Engineer: The target is dynein light chain: MSQHSHSSSSSDEDTKETKTENKAVIKKTDMNLEMQQAAVDATYAAMEAYEKEKDVAANVKREFDKKYSPTWNCFVGKDFGCYLTHQKGTFIYFLLMGKAVLLFKAGEYAADD

The starting nanobody, numbered sequentially, is: QVQLVESGGGSVQPGESLRLSCQASGRISSLYSMAWYRQAPGKQRELVARIYRGGLEYYGDSAWGRFTISRDNTRNTVYLQMTSLNVEDTAVYYCNGQERDEDDPFVSDSYWGRGTQVTVSS

The two are predicted to dock like this:
């Protein structure tokens, strides 16, 4: 888990649950800092525009395909575990506005291309 | 166009706190986000914290757990509360505001202040 997993002390955070949900929390990533910022930006913009988790995920995936070339995958939900293989520098798992967001780029097929 | 003016910088000792302010000439509620960046001598400018118009906050690694970004739309002001300062926090701190492009979330106009110096030394 990255250095962003938790910053708060336990004493007063229970009374300010909405403030905790107002922070983007990077749980794990191998993206460079610019790409991490882009992931948060794109996800925030998608959540402003769409209510359903699947529509948020679709929008984020499409924006990353445009900016960083295909093929990206995005999951948005409340609570899930995952284990996956991704291209170097293309993985991020973060919490944002009460949701868990997973964004990564899978490998290309190599031998038969 | 939005003009941004930072204030509150200065010299402090390690462990002390400082609050930076950024006054905007236009309504900051119409901006997509406001942010603080910093640049130390010989280093690239880095994001310290960002606050989006809906209230979402994002913190860079160096700020996590120690700094808090906030805004007051009535006063058109964004703040950076810094605590537990150390020597590595010495830098010029810049206020940034971004508008969002209607058609492209990655393309936006940015506005930058002139910066305010923060120096942490014993």
């Amino acid at each position: 888990m990255s250095q962003h997993s938790h910053s708060s002390s336990s004493s007063d955070e229970d009374t300010k649950e909405t403030k905790t949900e107002n922070k983007a929390v990077i749980k794990k990533t191998d993206m460079n800092l610019e790409m991490q910022q882009a992931a948060v930006d794109a996800t925030y913009a998608a959540m402003e525009a769409y209510e359903k988790e699947k529509d948020v995920a679709a929008n984020v995936k499409r924006e990353f395909d445009k900016k960083y070339s295909p093929t990206w995958n995005c999951f948005v939900g409340k609570d899930f575990g995952c284990y996956l293989t991704h291209q170097k520098g293309t993985f991020i798992y973060f919490l944002l506005m009460g949701k868990a967001v997973l964004l990564f780029k899978a490998g290309e097929y190599a031998a038969d291309d | 166009q939005v003009q941004l003016v930072e204030s509150g910088g200065g010299s402090v000792q390690p462990g002390e706190s400082l609050r930076l302010s950024c006054q905007a000439s236009g309504r900051i509620s119409s901006l997509y986000s406001m942010a603080w960046y910093r640049q130390a001598p010989g280093k690239q400018r880095e994001l310290v914290a960002r606050i989006y118009r809906g209230g979402l906050e994002y913190y860079g690694d160096s700020a996590w757990g120690r700094f808090t970004i906030s805004r007051d739309n009535t006063r058109n002001t964004v703040y950076l509360q810094m605590t537990s300062l150390n020597v590595e926090d010495t830098a010029v701190y810049y206020c940034n505001g971004q508008e969002r492009d209607e058609d492209d979330p990655f393309v936006s106009d940015s506005y930058w202040g002139r910066g305010t110096q923060v120096t942490v030394s014993s």

Analyst: All structures and outcomes here are computed predictions, unconfirmed by experiment.

Engineer: Binder Arg53 pairs with target Glu48, Leu56 contacts target Tyr44 and Leu96, and Glu57 bonds to the target backbone. What do R53I, L56Q and E57T do?

Analyst: Computed binding drops sharply against the start, our reference. No reliable pose emerges; losing a salt bridge and nonpolar contact may contribute.

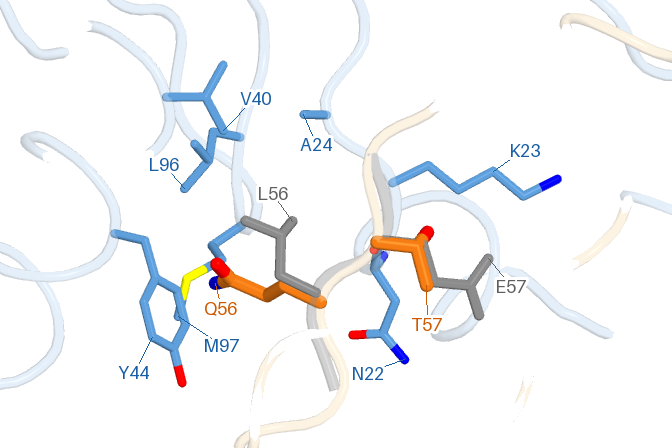
L56Q and E57T overlaid on the reference pose, old side chains gray and new orange, with target residues including Tyr44 in blue. Throughout, dashed lines are the polar contacts of just the one model drawn; the text counts only contacts that most of the models share.

Engineer: And Y59F, Q98E and S108R? Only binder Tyr59 has a steady partner, target Lys23.

Analyst: The calculation favors this mutant, which becomes the reference. Phe59 keeps that contact, Glu98 has none, and Arg108 forms a salt bridge with target Asp41. That charge pairing plausibly helps, though no substitution is isolated.

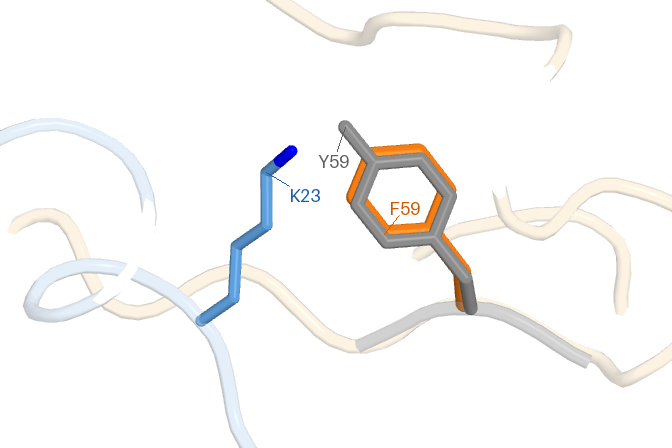
Y59F beside target Lys23.

Engineer: What about G55T, L56D and F106G? Gly55 grazes target Asn22, Leu56 meets target Leu96, and Phe106 rests against target Glu63 and Lys66.

Analyst: They are strongly disfavored, with no dependable placement. Putting charge in a nonpolar patch and deleting an aromatic ring are both probably costly.

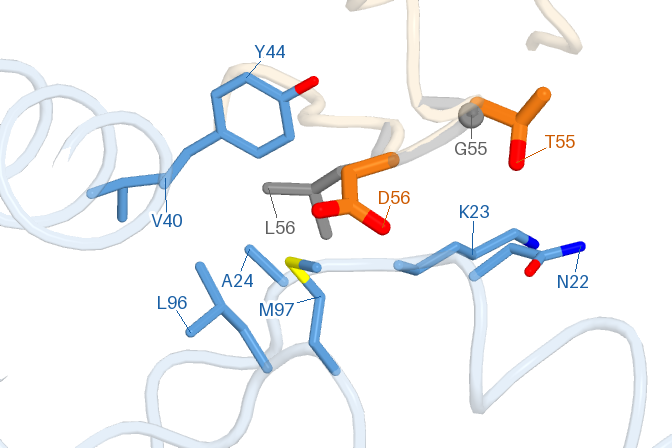
L56D and G55T overlaid near target Asn22, Tyr44 and Leu96.

Engineer: Consider Y32A, E57N and Y58K. Tyr32 hydrogen-bonds to target Asp41, Glu57 pairs with the target backbone, and Tyr58 covers target Ala24, Ile26 and Val40.

Analyst: Computed binding falls steeply, and the pose is uncertain. Lysine likely suits that hydrophobic surface poorly.

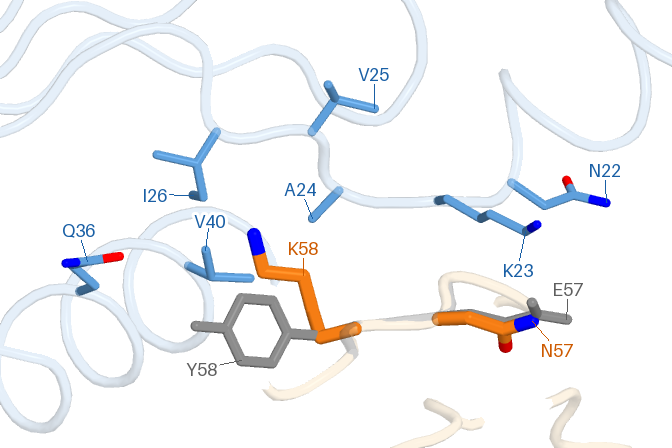
Y58K and E57N overlaid near target Ala24, Ile26 and Val40.

Engineer: How do Y32R, G54V and F59E fare? The old residues touch target Asp41, Tyr44 and Lys23, respectively.

Analyst: The calculation heavily disfavors them and settles on no pose. Branched valine may crowd the spot where the binder's glycine backbone bonds to target Tyr44.

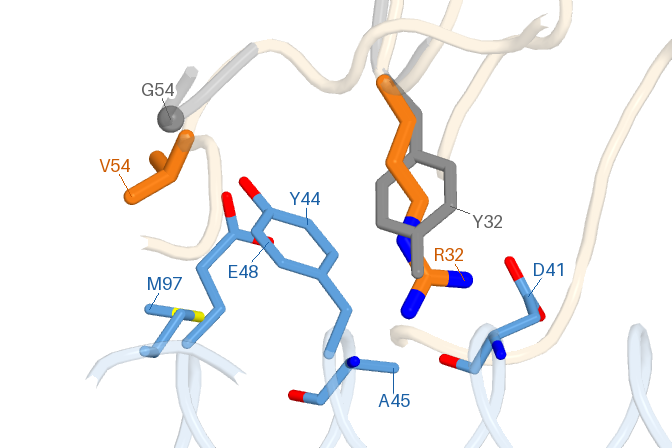
Y32R and G54V overlaid near target Asp41 and Tyr44.

Engineer: R53K, Y58H and R108Y? The arginines pair with target Glu48 and Asp41, while Tyr58 lies against target Ile26.

Analyst: Computed binding goes far down, leaving no trustworthy contacts. Histidine is less hydrophobic and tyrosine cannot form a salt bridge; either could matter.

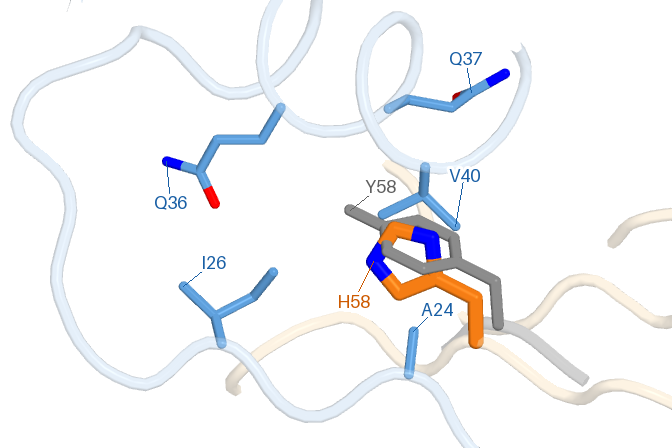
Y58H with target Ala24, Ile26 and Val40.

Engineer: Take Y52L, R53W and G55F. Tyr52 bonds to target Asp41, Arg53 pairs with target Glu48, and Gly55 brushes target Asn22.

Analyst: This mutant is strongly disfavored and cannot be placed reliably. It perhaps suffers from trading polar partners of acidic residues for nonpolar bulk.

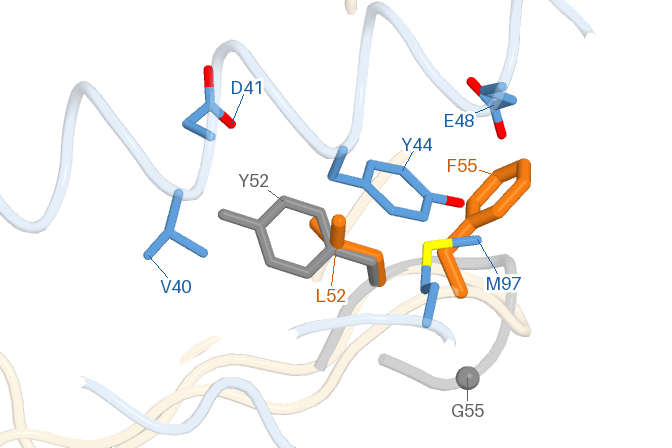
Y52L and G55F overlaid near target Asp41, Tyr44 and Glu48.

Engineer: What of Y32N, L56T and E57Q? Tyr32 bonds to target Asp41, Leu56 spans target Lys23, Ala24, Tyr44 and Leu96, and Glu57 pairs with target Asn22 and Ala24.

Analyst: Computed binding declines greatly, and the pose shifts. Asn32 only skims target Glu48, and Thr56 retains just target Tyr44. Gln57 keeps the backbone bonds, so shortening the other side chains seems the likelier cause.

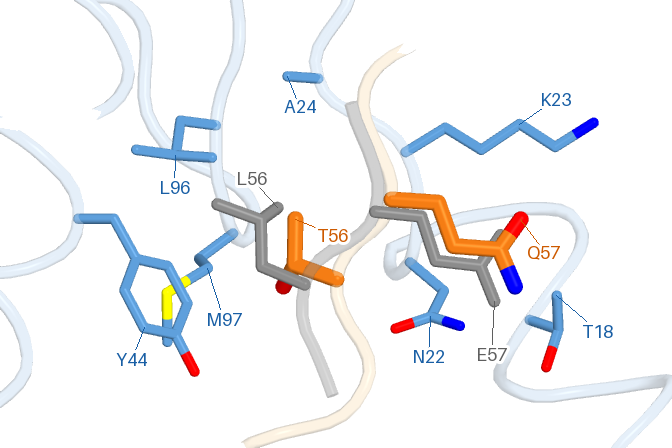
L56T and E57Q with target Asn22, Ala24 and Tyr44.

Engineer: And Y32L, Y52W and Y58I? Tyr32 and Tyr52 hydrogen-bond to target Asp41, and Tyr58 contacts target Ile26 and Val40.

Analyst: They are disfavored by a wide margin, without a credible pose. Removing the tyrosine hydroxyls may leave target Asp41 short of partners.

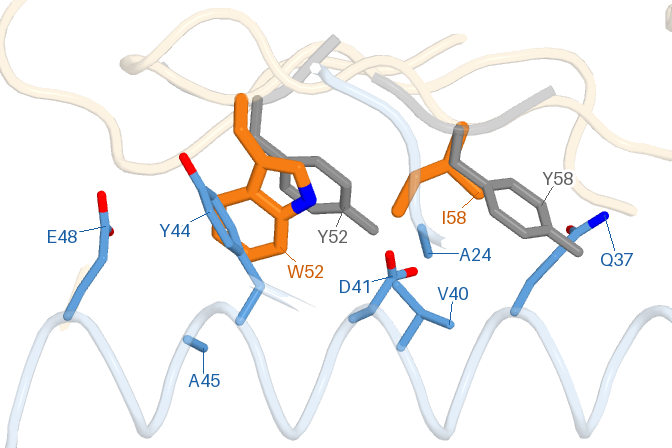
Y58I and Y52W with target Val40, Asp41 and Tyr44.

Engineer: L56N, F59Y and F106V? The outgoing residues contact target Leu96, Lys23 and Glu63, respectively.

Analyst: Computed binding plunges, and placement is unresolved. Tyr59 restores the starting residue, so suspicion falls more on polar Asn56 and smaller Val106 in the binder.

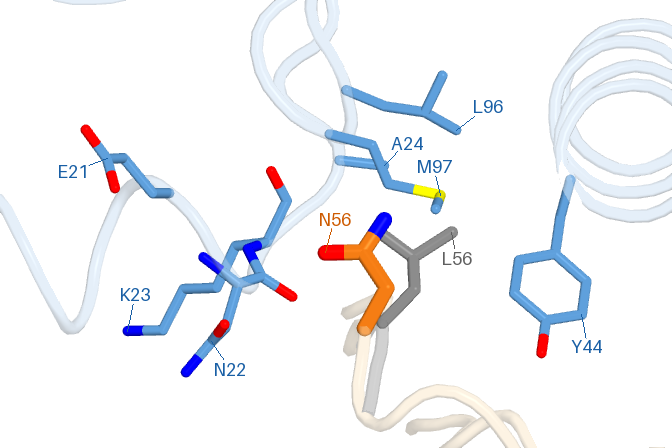
L56N overlaid near target Lys23, Tyr44 and Leu96.

Engineer: Consider G55N, Y58L and R100T. Gly55 grazes target Asn22, Tyr58 covers target Ala24, Ile26, Gln37 and Val40, and Arg100 touches target Ala45.

Analyst: Computed binding goes up, making this the reference. Asn55 makes a backbone hydrogen bond with target Asn22, Leu58 fits against target Ala24, Val25, Ile26 and Val40, and Thr100 has no steady partner. The pose shifts, costing binder Tyr32 its hydrogen bonds but bringing framework Tyr37 and Arg45 onto target Leu33, and Arg50 to target Gln37. This reseating may explain the gain.

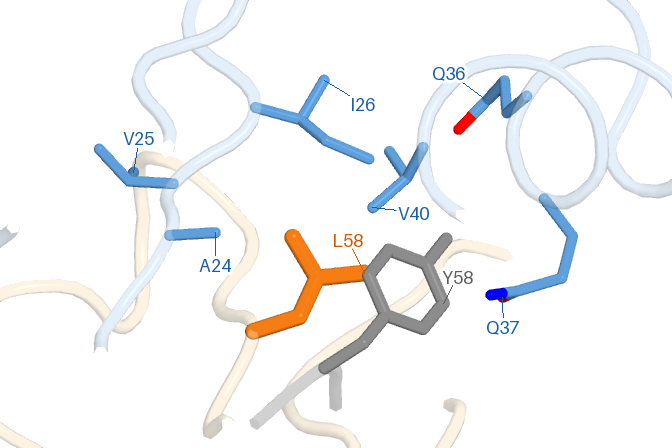
Y58L with target Ala24, Val25, Ile26 and Val40.

Engineer: What about Y52H, L58F and F106Q? Tyr52 bonds to target Gln37 and Asp41, Leu58 sits as described, and Phe106 meets target Ala38, Glu63 and Lys67.

Analyst: The calculation strongly disfavors them, and the pose is different. His52 moves to target Leu33, Phe58 meets target Ile26 and Gln36, and Gln106 has no stable contact. Losing anchors on the target helices is a plausible cause.

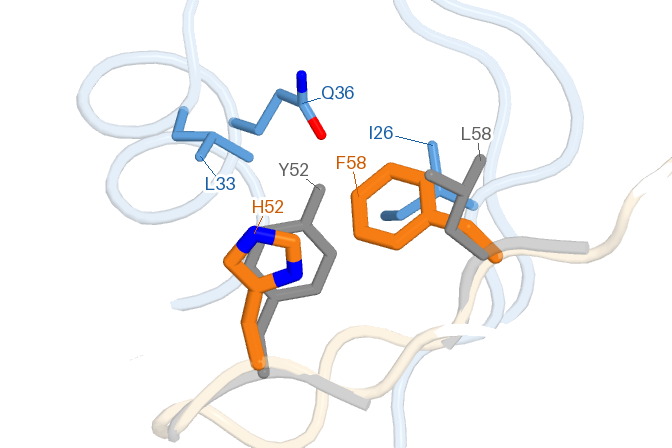
L58F and Y52H with target Ile26, Leu33 and Gln36, the earlier binder superimposed.

Engineer: Y32F, N55R and E57K? Tyr32 touches target Asp41, while Asn55 and Glu57 make backbone bonds with target Asn22.

Analyst: Computed binding goes down sharply. Phe32 keeps its contact and Lys57 its backbone bonds, but Arg55 loses its bond, and framework contacts with target Glu17, Thr18 and Lys27 disappear. Added positive charge near target Lys23 may be unwelcome.

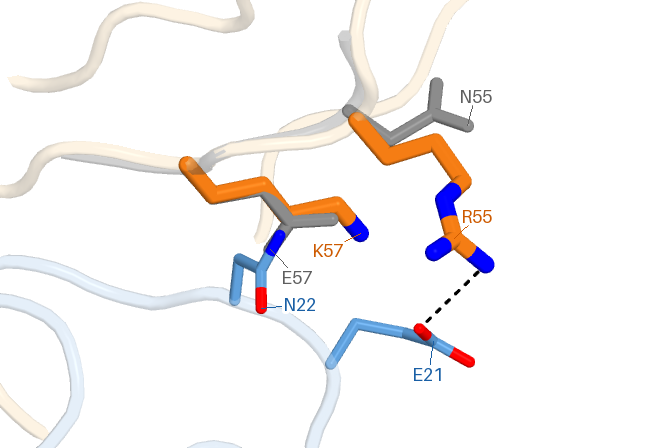
E57K and N55R with target Glu21 and Asn22, the earlier binder superimposed.

Engineer: How about R50K, Y52N and L56F? Arg50 bonds to target Gln37, Tyr52 to target Gln37 and Asp41, and Leu56 contacts target Tyr44 and Leu96.

Analyst: This mutant is heavily disfavored. Lys50 preserves its bond and Phe56 touches more of the target, but Asn52 disengages and binder Asn55 loses its bond. Asparagine is probably too short to replace Tyr52.

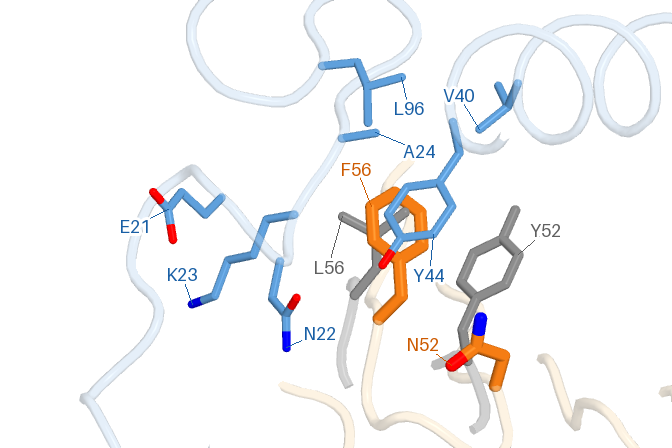
L56F and Y52N with target Val40, Tyr44 and Leu96.

Engineer: Take R50S, L58F and R108K. Arg50 bonds to target Gln37, Leu58 lies along target Ala24 to Ile26, and Arg108 pairs with target Asp41.

Analyst: Computed binding is essentially unchanged, so the reference stays. Ser50 scarcely reaches its partner, Phe58 adds target Leu33, Gln36 and Gln37, and Lys108 keeps the salt bridge. A shift restores binder Tyr32's hydrogen bonds but removes framework contacts with target Leu33, so gains and losses may cancel.

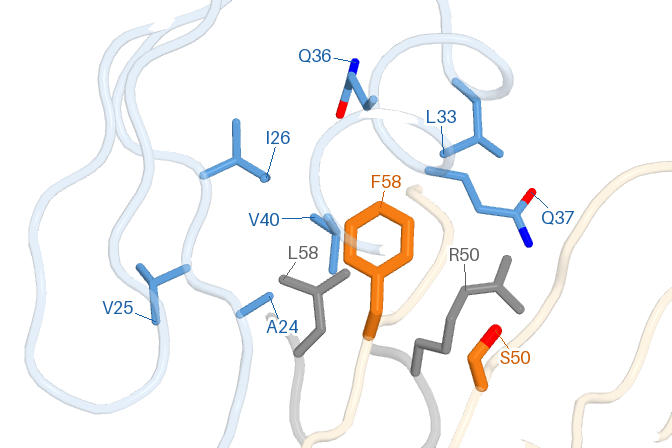
L58F and R50S with target Ile26, Leu33 and Gln37.

Engineer: And Y32K, G54S and P105L? Tyr32 touches target Asp41, Gly54 brushes target Asn22 and Tyr44, and Pro105 has no steady partner.

Analyst: The calculation favors them, and this becomes the reference. Lys32 forms a salt bridge with target Asp41, Ser54 hydrogen-bonds to target Tyr44, and Leu105 rests on target Ala42. Each suits its partner's chemistry, so any could contribute.

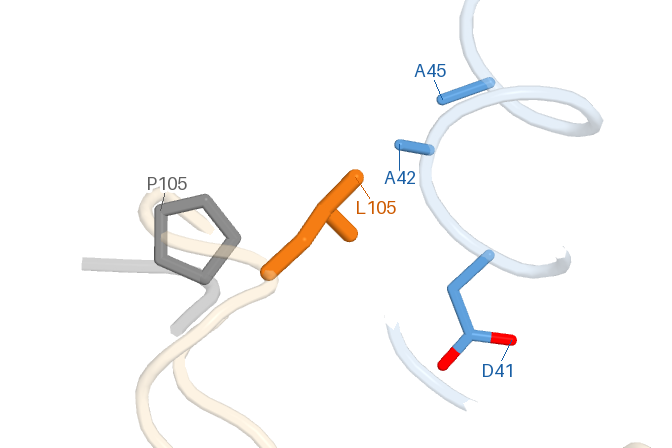
P105L with target Asp41, Ala42 and Ala45.

Engineer: R50S, L58I and R108M? Arg50 bonds to target Gln37, Leu58 covers target Ala24 to Ile26, and Arg108 now only skims target Glu34 and Gln37.

Analyst: Computed binding falls a long way. Ser50 keeps the bond, but Ile58 misses target Val25 and Met108 has no steady contact. Binder Ser54 loses its bond, and Leu56 leaves target Leu96. Isoleucine's branching near the backbone may unsettle this stretch.

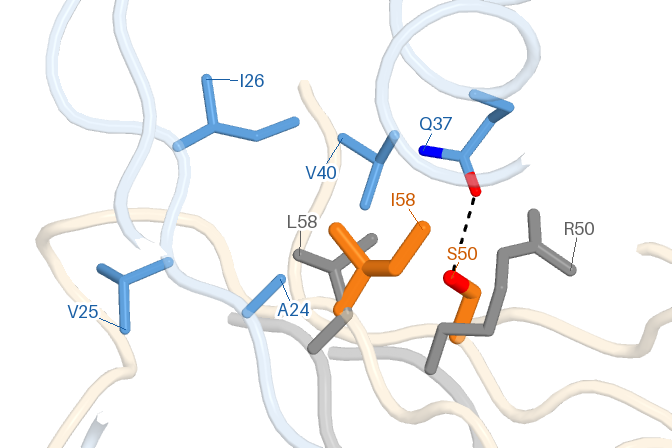
L58I and R50S with target Val25, Ile26 and Gln37.

Engineer: What do R50Y, F59W and L105F do? Arg50 bonds to target Gln37, Phe59 touches target Lys23 and pairs with the target backbone, and Leu105 meets target Ala42.

Analyst: They are strongly disfavored, with no reliable pose. The added ring bulk may not fit, but no contacts are available to confirm that.

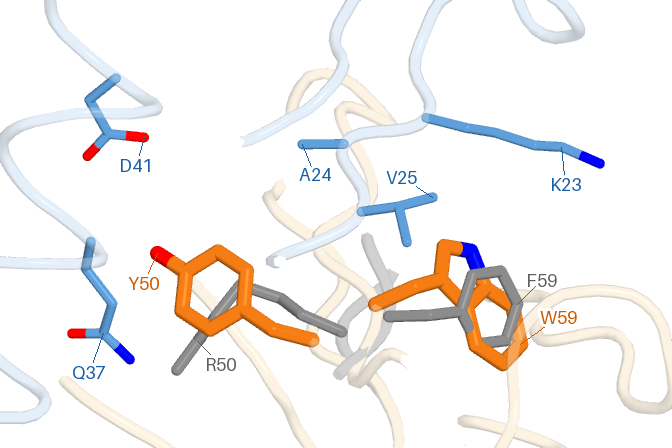
F59W and R50Y with target Lys23, Val25 and Gln37.

Engineer: Which design is best overall?

Analyst: The one carrying Y32K, G54S, G55N, Y58L, Y59F, Q98E, R100T, P105L and S108R. Its interface is confidently modelled, and its computed binding is far above the start's: QVQLVESGGGSVQPGESLRLSCQASGRISSLKSMAWYRQAPGKQRELVARIYRSNLELFGDSAWGRFTISRDNTRNTVYLQMTSLNVEDTAVYYCNGEETDEDDLFVRDSYWGRGTQVTVSS

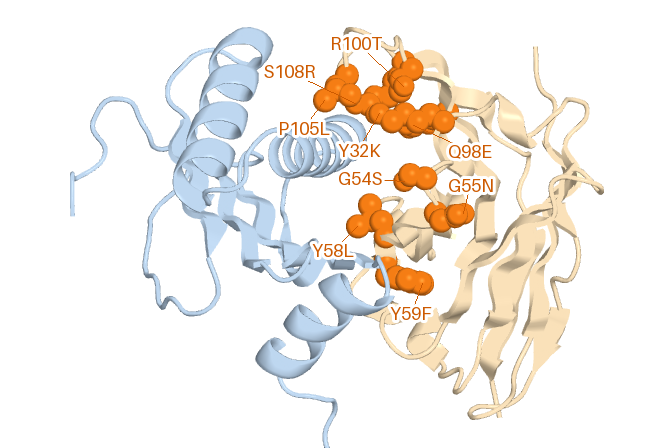
The final complex, target pale blue and binder pale orange, with substituted side chains as orange spheres.

Engineer: What does this target want from a binder?

Analyst: The predictions favor backbone pairing of binder residues 57, 59 and 61 along target Asn22 to Ile26, supported by hydrophobic side chains: leucine at binder positions 56 and 58, with phenylalanine tolerated at 58 in one combination. Framework Trp64, Tyr37 and Arg45 extend the interface.

On the helices, they favor polar partners for target Gln37, Asp41 and Tyr44, supplied by binder Arg50, Tyr52, Lys32 and Ser54. They also favor nonpolar bulk from binder Leu105 and Phe106 against target Ala42 and Phe64.

They disfavor combinations that make binder position 56 polar, replace Tyr52, shrink Phe106, or put lysine, histidine or isoleucine at 58. Because substitutions always come in groups, each single-position preference remains an inference.